Interviewer: The target is a Streptococcus GFA family protein: MIKGSCLCGKVTYEVTELISPIVFCHCSFCRKASSTAFSANALVDLASFQLLSGQEALVIYESSPRKIRHYCKQCHSQLYHTKADMPGQLTLKLGTIDRCDQDLGKLERKHIHDEQTVPWLYSSKINI

The starting nanobody, numbered sequentially like the target, is: EVQLVESGGGLVQPGRSLTLSCAASGSTSDDDIDGWYRQAPGKQRELVAAIADEYTYYADSVKGRFTISRDNAKNSIYLQMNSLRPEDTALYYCARYDIRRPFLGYWGQGTQVTVSS

In silico complex, binder last:
């Protein structure tokens, strides 16, 4: 069981488990949407996801065709995104997790869009 | 406004097949996703299969046995159920939702599928 919330606590949810590897996305859209060096995401089954409170506080932004990011209108936390090409699933923003019974440390981790990684994230000091 | 009407449920023996149909009325959108859900007695409703354009999703319990399809000309959604098992016994609902409001969808009334010998 996974439980999470937005920053202000108005939007709360629970979901059974993550059903995919943990994905670290370095694309500029994900960086700007989360205001981070990369986003941390995973898939969940829509049927196992429940909004416990704050459905009325969710607002949307279509960041690319048929990809919808869902935010708390008060605190602007992104909770998840939905895509037309992934029916029945949503992509959970893992920074919103408050409690998790699943051992997330055992999940496979993947980096995507590495060519867009910000130059200040890693310090590769090749001082020979 | 969208209305969804399911049909094709019934009593069948294990290992047999059924085809569920869902007749939809009303406008469609590029953002609409159609799905089949089921609810067994004493259990929560679960997503069985979903379709958007050429993209499909199947719950692990039905992969390889069930096939969802859509006929846009008839505004109809189908669920082909093969190799039926007693655990597939449930009330099956057709649903349509928008990726902008995934929890505010349209539901049919359901059609009963009973798998027993």
């Amino acid at each position: 069981m996974i439980k999470g919330s937005c920053l202000c606590g108005k939007v709360t949810y629970e979901v059974t488990e993550l059903i995919s590897p943990i994905v670290f996305c370095h694309c500029s859209f994900c960086r700007k949407a989360s205001s981070t060096a990369f986003s941390a995401n995973a898939l969940v089954d829509l049927a196992s996801f429940q909004l416990l409170s704050g459905q009325e506080a969710l607002v949307i932004y279509e960041s690319s065709p048929r990809k919808i990011r869902h935010y708390c209108k008060q605190c602007h936390s992104q909770l998840y995104h939905t895509k037309a090409d992934m029916p029945g699933q949503l992509t959970l923003k893992l920074g919103t997790i408050d409690r998790c019974d699943q051992d997330l440390g055992k999940l496979e981790r993947k980096h995507i869009h590495d060519e867009q990684t910000v130059p200040w994230l890693y310090s590769s000091k090749i001082n020979i | 406004e969208v209305q969804l009407v399911e049909s094709g449920g019934g009593l069948v023996q294990p290992g047999r097949s059924l085809t569920l149909s869902c007749a939809a009325s009303g406008s469609t959108s590029d953002d609409d996703i159609d799905g089949w859900y089921r609810q067994a007695p004493g259990k929560q409703r679960e997503l069985v299969a979903a379709i958007a354009d050429e993209y499909t999703y199947y719950a692990d319990s039905v992969k390889g046995r069930f096939t969802i399809s859509r006929d846009n000309a008839k505004n109809s959604i189908y669920l082909q159920m093969n190799s039926l098992r007693p655990e597939d016994t449930a009330l099956y609902y057709c649903a349509r939702y928008d990726i902008r409001r995934p929890f505010l969808g349209y539901w049919g009334q359901g059609t009963q599928v009973t798998v027993s010998s």

Designer: All structures and binding effects here come from computation rather than measurement.

Interviewer: The first step is Pro102Tyr, in the binder's CDR3, where proline rests against the target's Leu46 and His70. What happens?

Designer: Predicted binding is far weaker, and no reliable placement emerges. Tyrosine may be too bulky, or the loop may need proline's rigidity.

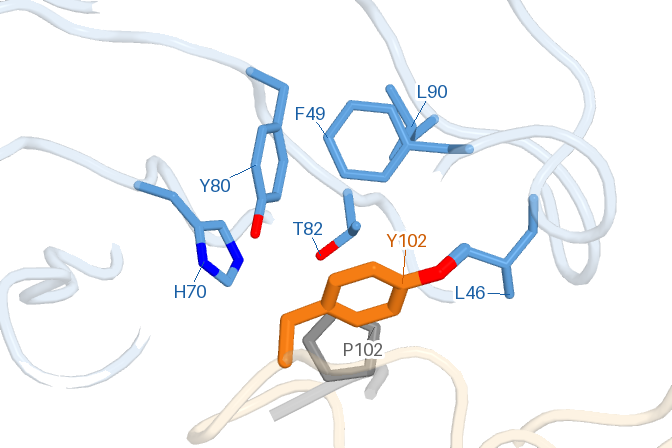
Pro102Tyr near Leu46 and His70, with the old side chain gray, the new one orange and target residues blue. These views use one predicted model apiece and draw its polar contacts as dashes; the text follows the consensus of the predictions, so the two can differ.

Interviewer: And Tyr97Leu? This CDR3 tyrosine touches target Leu46 and hydrogen-bonds to Gly88's backbone.

Designer: It ranks worse, so the starting design stays. Leucine makes no lasting contact, perhaps lacking the ring's reach.

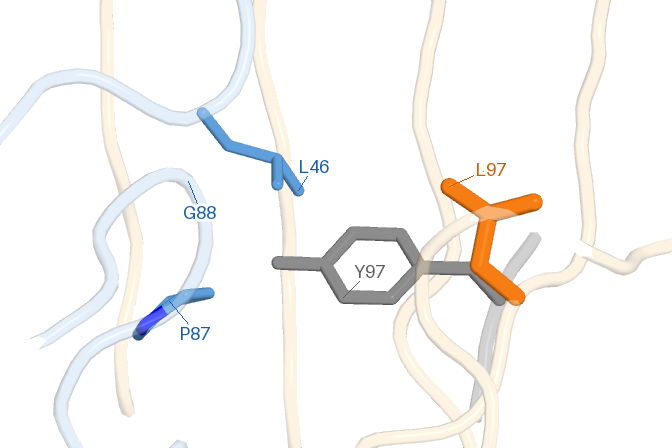
Tyr97Leu with target Leu46, Pro87 and Gly88.

Interviewer: Next come Asp30Ser and Phe103Ala. The CDR1 aspartate grazes target Arg66, while the CDR3 phenylalanine lies against Leu46, Phe49, Leu51, Tyr80 and Leu90.

Designer: The pair ranks far better and becomes the running best. Ser30 forms a backbone hydrogen bond with target Arg66, while Ala103 keeps only Leu51. Losing so much hydrophobic contact hardly explains the gain, and neither substitution can be credited alone.

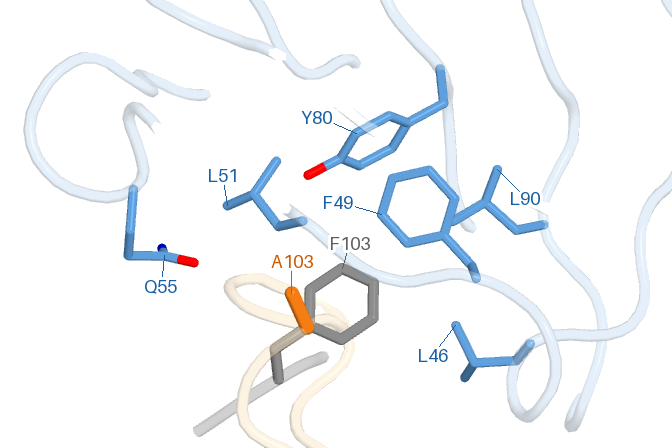
Phe103Ala with target Leu46, Phe49, Leu51 and Tyr80.

Interviewer: What about Ser30Met with Arg100Gly? Ser30 has that backbone bond, and CDR3's Arg100 leans on target Ile60 and Ile68 and salt-bridges Glu62.

Designer: They are predicted to weaken binding greatly, leaving no dependable complex. Glycine removes the charge and could loosen the loop, though methionine may contribute.

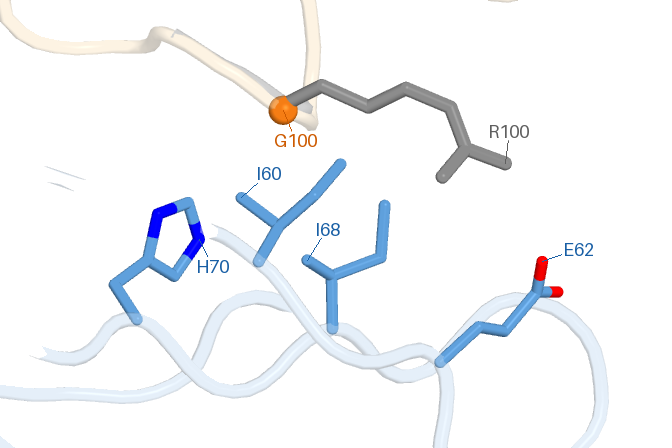
Arg100Gly with target Ile60, Glu62 and Ile68.

Interviewer: How does Arg101Ala fare? This CDR3 arginine only brushes target Gln55 and His70.

Designer: It ranks worse. Alanine still skims His70, and contacts shift elsewhere without clearly explaining the loss.

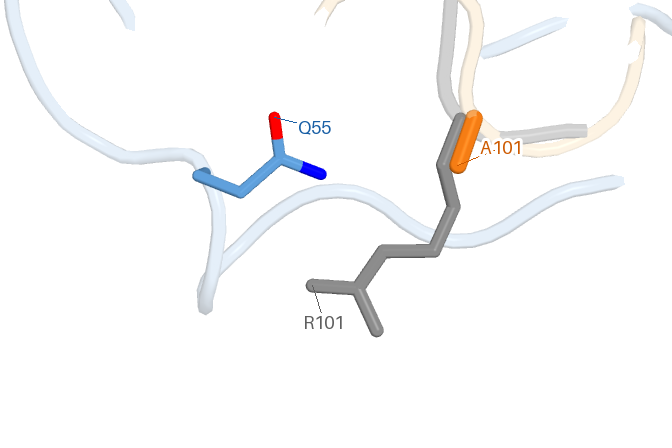
Arg101Ala with target Gln55.

Interviewer: Now take Asp53Glu and Tyr57Trp in CDR2. The aspartate salt-bridges target Arg66, and the tyrosine meets Pro87.

Designer: Together they are expected to reduce affinity. Trp57 still meets Pro87, but Glu53 loses the bridge and binder Ser30 loses its bond to Arg66. Charge alone seems insufficient for that bridge, although the larger ring might also displace things.

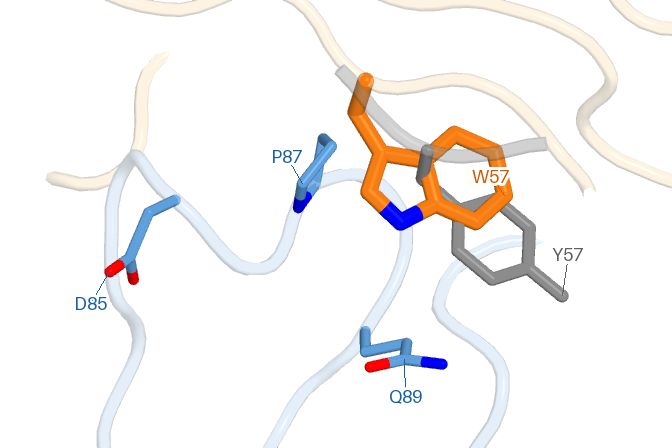
Tyr57Trp with target Asp85, Pro87 and Gln89.

Interviewer: What of Arg101Pro, at the arginine bordering target Gln55 and His70?

Designer: It ranks far worse, with no trustworthy binding arrangement. Since alanine also does poorly, arginine may support the loop's shape, with proline adding backbone strain.

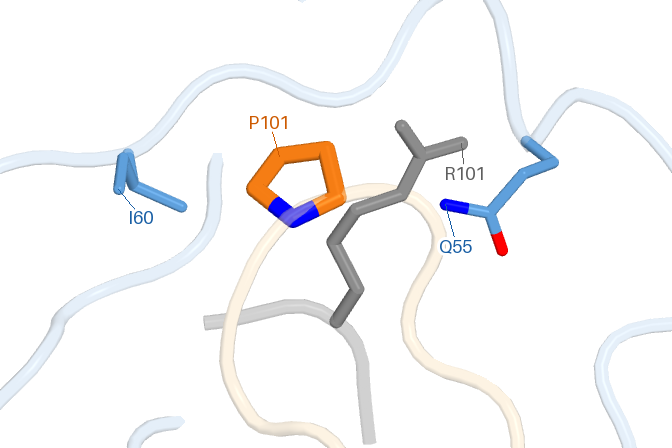
Arg101Pro laid onto the earlier design's pose, with target Gln55 and Ile60.

Interviewer: The next step combines Ile99Tyr and Pro102Ser. CDR3's Ile99 sits among target Ile68, Thr82, Lys83 and Ala84, with a backbone hydrogen bond to Thr82. The proline now touches Leu46, His70, Tyr80 and Thr82.

Designer: Predicted binding is much weaker, and the binder cannot be placed with confidence. Crowding at 99, lost rigidity at 102, or both could be responsible.

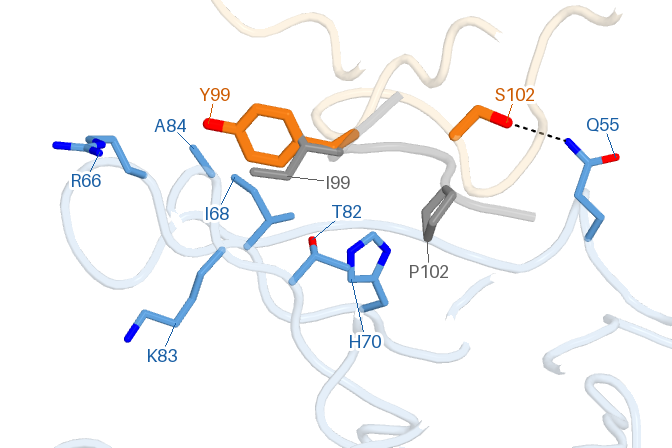
Ile99Tyr and Pro102Ser with target Ile68, His70 and Thr82.

Interviewer: And Ile99Leu alone, starting from those same isoleucine contacts?

Designer: That is predicted to strengthen binding and joins the running best. Leucine keeps the Thr82 bond and trades target Ala84 for Arg66. Its different branching may suit this site.

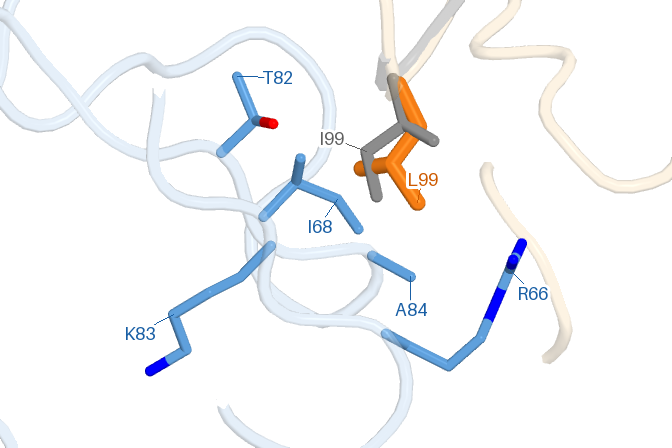
Ile99Leu with target Arg66, Ile68, Thr82 and Ala84.

Interviewer: Then come Tyr97Phe and Ala103Tyr. Tyr97 now contacts target Leu46 and Ala47, and Ala103 contacts Leu51.

Designer: The pair ranks better, and both carry forward. Phe97 keeps the same partners, so the hydroxyl looks dispensable. Tyr103 reaches target Phe49, Leu51, Gln55 and Leu58. Covering this largely hydrophobic patch plausibly helps, but the two effects are not separated.

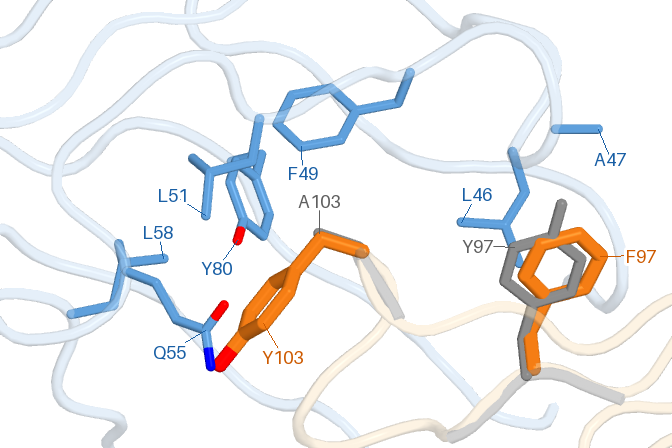
Ala103Tyr and Tyr97Phe with target Leu46, Ala47, Phe49, Leu51, Gln55 and Leu58.

Interviewer: What about Ile33Asn with Tyr103Leu? CDR1's Ile33 touches target Leu46 and Pro87, and Tyr103 covers the patch you just described.

Designer: They are expected to reduce affinity sharply. Asn33 keeps Pro87 and hydrogen-bonds to target Gly88's backbone but loses Leu46. Leu103 gives up Gln55 and Leu58 while gaining Tyr80. The new bond may not repay the lost packing.

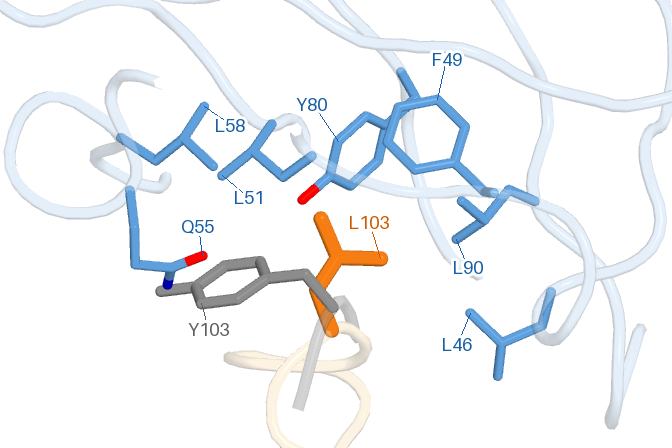
Tyr103Leu with target Phe49, Leu51, Gln55, Leu58 and Tyr80.

Interviewer: And Ile33Tyr with Phe97Leu? Both old residues touch target Leu46, with Ile33 also on Pro87 and Phe97 on Ala47.

Designer: This ranks far worse. Tyr33 retains its partners, but Leu97 loses Ala47, and binder Leu99 leaves target Arg66 and Ile68. That fits the earlier hint that 97 prefers a ring, although bulk at 33 may also hurt.

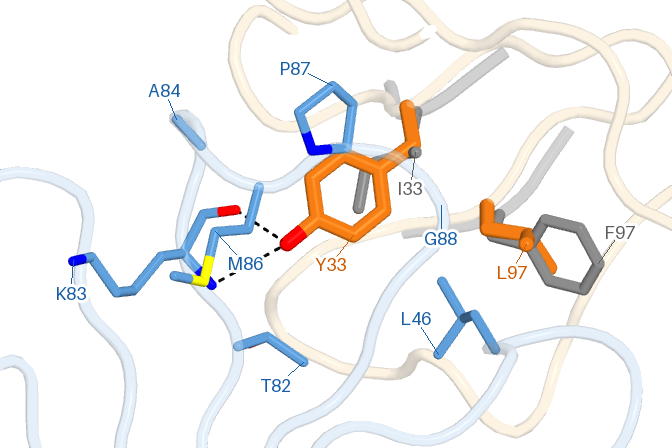
Ile33Tyr and Phe97Leu with target Leu46 and Pro87.

Interviewer: What does the reversal Leu99Ile do? Leucine contacts target Arg66, Ile68, Thr82 and Lys83.

Designer: Predicted binding is about the same, and the running best keeps leucine. Isoleucine swaps Arg66 for Ala84 and retains the Thr82 bond. Leucine's earlier advantage may depend on the surrounding sequence.

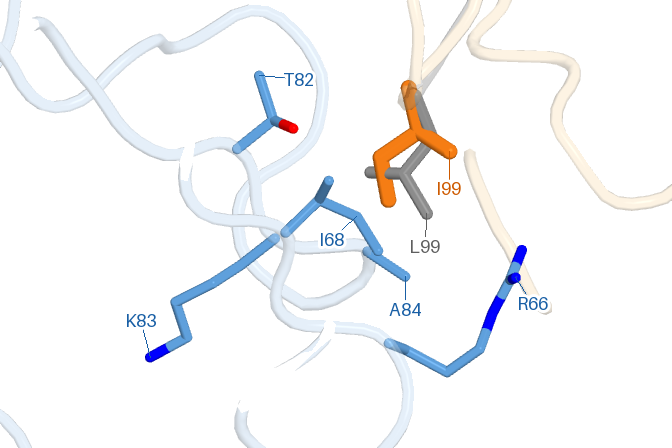
Leu99Ile with target Arg66, Ile68, Thr82 and Ala84.

Interviewer: Next are Asp53Asn and Arg100Ser. Asp53 bridges to target Arg66 and touches Ala84, while Arg100 bridges to Glu62 and lies along Ile60 and Ile68.

Designer: Predicted binding is far weaker. Both salt bridges vanish, with Asn53 merely grazing Arg66 and Ser100 skimming Ile60, Ile68 and His70. Lost charge pairing and packing are likely causes, though each substitution's share is unknown.

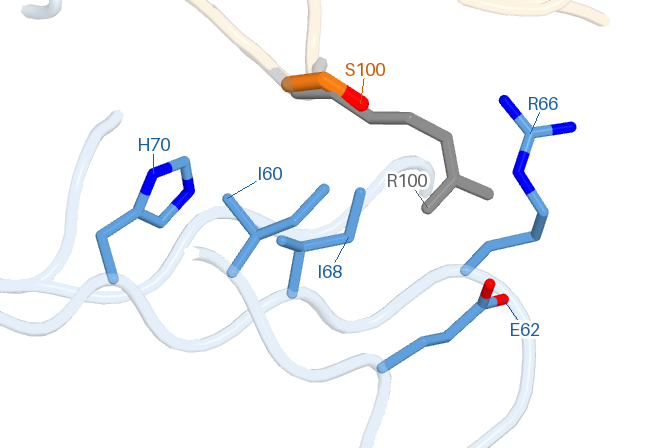
Arg100Ser with target Ile60, Glu62 and Ile68.

Interviewer: And Ile51Met, where the CDR2 isoleucine lightly touches target Pro87?

Designer: It ranks about level and is not kept. Methionine's contact is just as faint, probably leaving little to gain or lose.

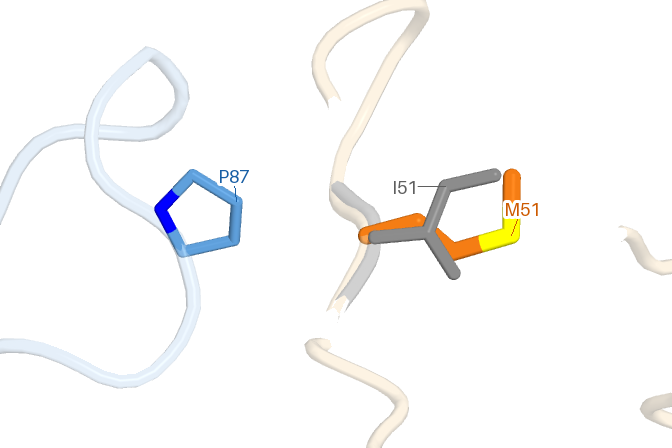
Ile51Met with target Pro87.

Interviewer: Which design is best overall?

Designer: The one carrying Asp30Ser, Tyr97Phe, Ile99Leu and Phe103Tyr, the last by way of alanine. It ranks far better than the start, and its interface is predicted with confidence: EVQLVESGGGLVQPGRSLTLSCAASGSTSSDDIDGWYRQAPGKQRELVAAIADEYTYYADSVKGRFTISRDNAKNSIYLQMNSLRPEDTALYYCARFDLRRPYLGYWGQGTQVTVSS

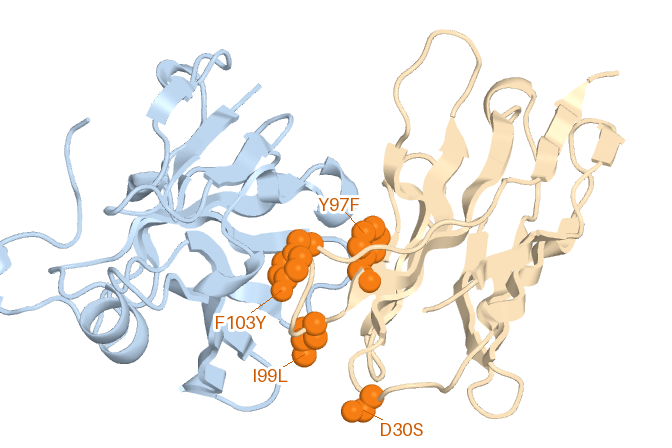
The final complex, with the target pale blue, the binder pale orange and side chains that differ from the start as orange spheres.

Interviewer: So what does this target want from a binder?

Designer: The predictions favor hydrophobic packing led by CDR3, flanked by matched charges. That means an aromatic ring at 97 against target Leu46 and Ala47, leucine or isoleucine at 99 beside Ile68 and Thr82, and proline at 102 against His70. Tyrosine at 103 suits the target's Phe49 and Leu51 patch, although alanine also appears in an improved design. Isoleucine at 33 suits Leu46 and Pro87.

Among polar contacts, they favor binder Asp53 facing target Arg66, binder Arg100 facing Glu62, and serine at 30 near Arg66. The evidence for these three, as for 33 and 103, comes only from paired substitutions.

They argue against breaking those salt bridges, putting leucine at 97, or introducing tyrosine at 99 or 102. They also favor keeping binder Arg101, which seems to matter despite making so little contact.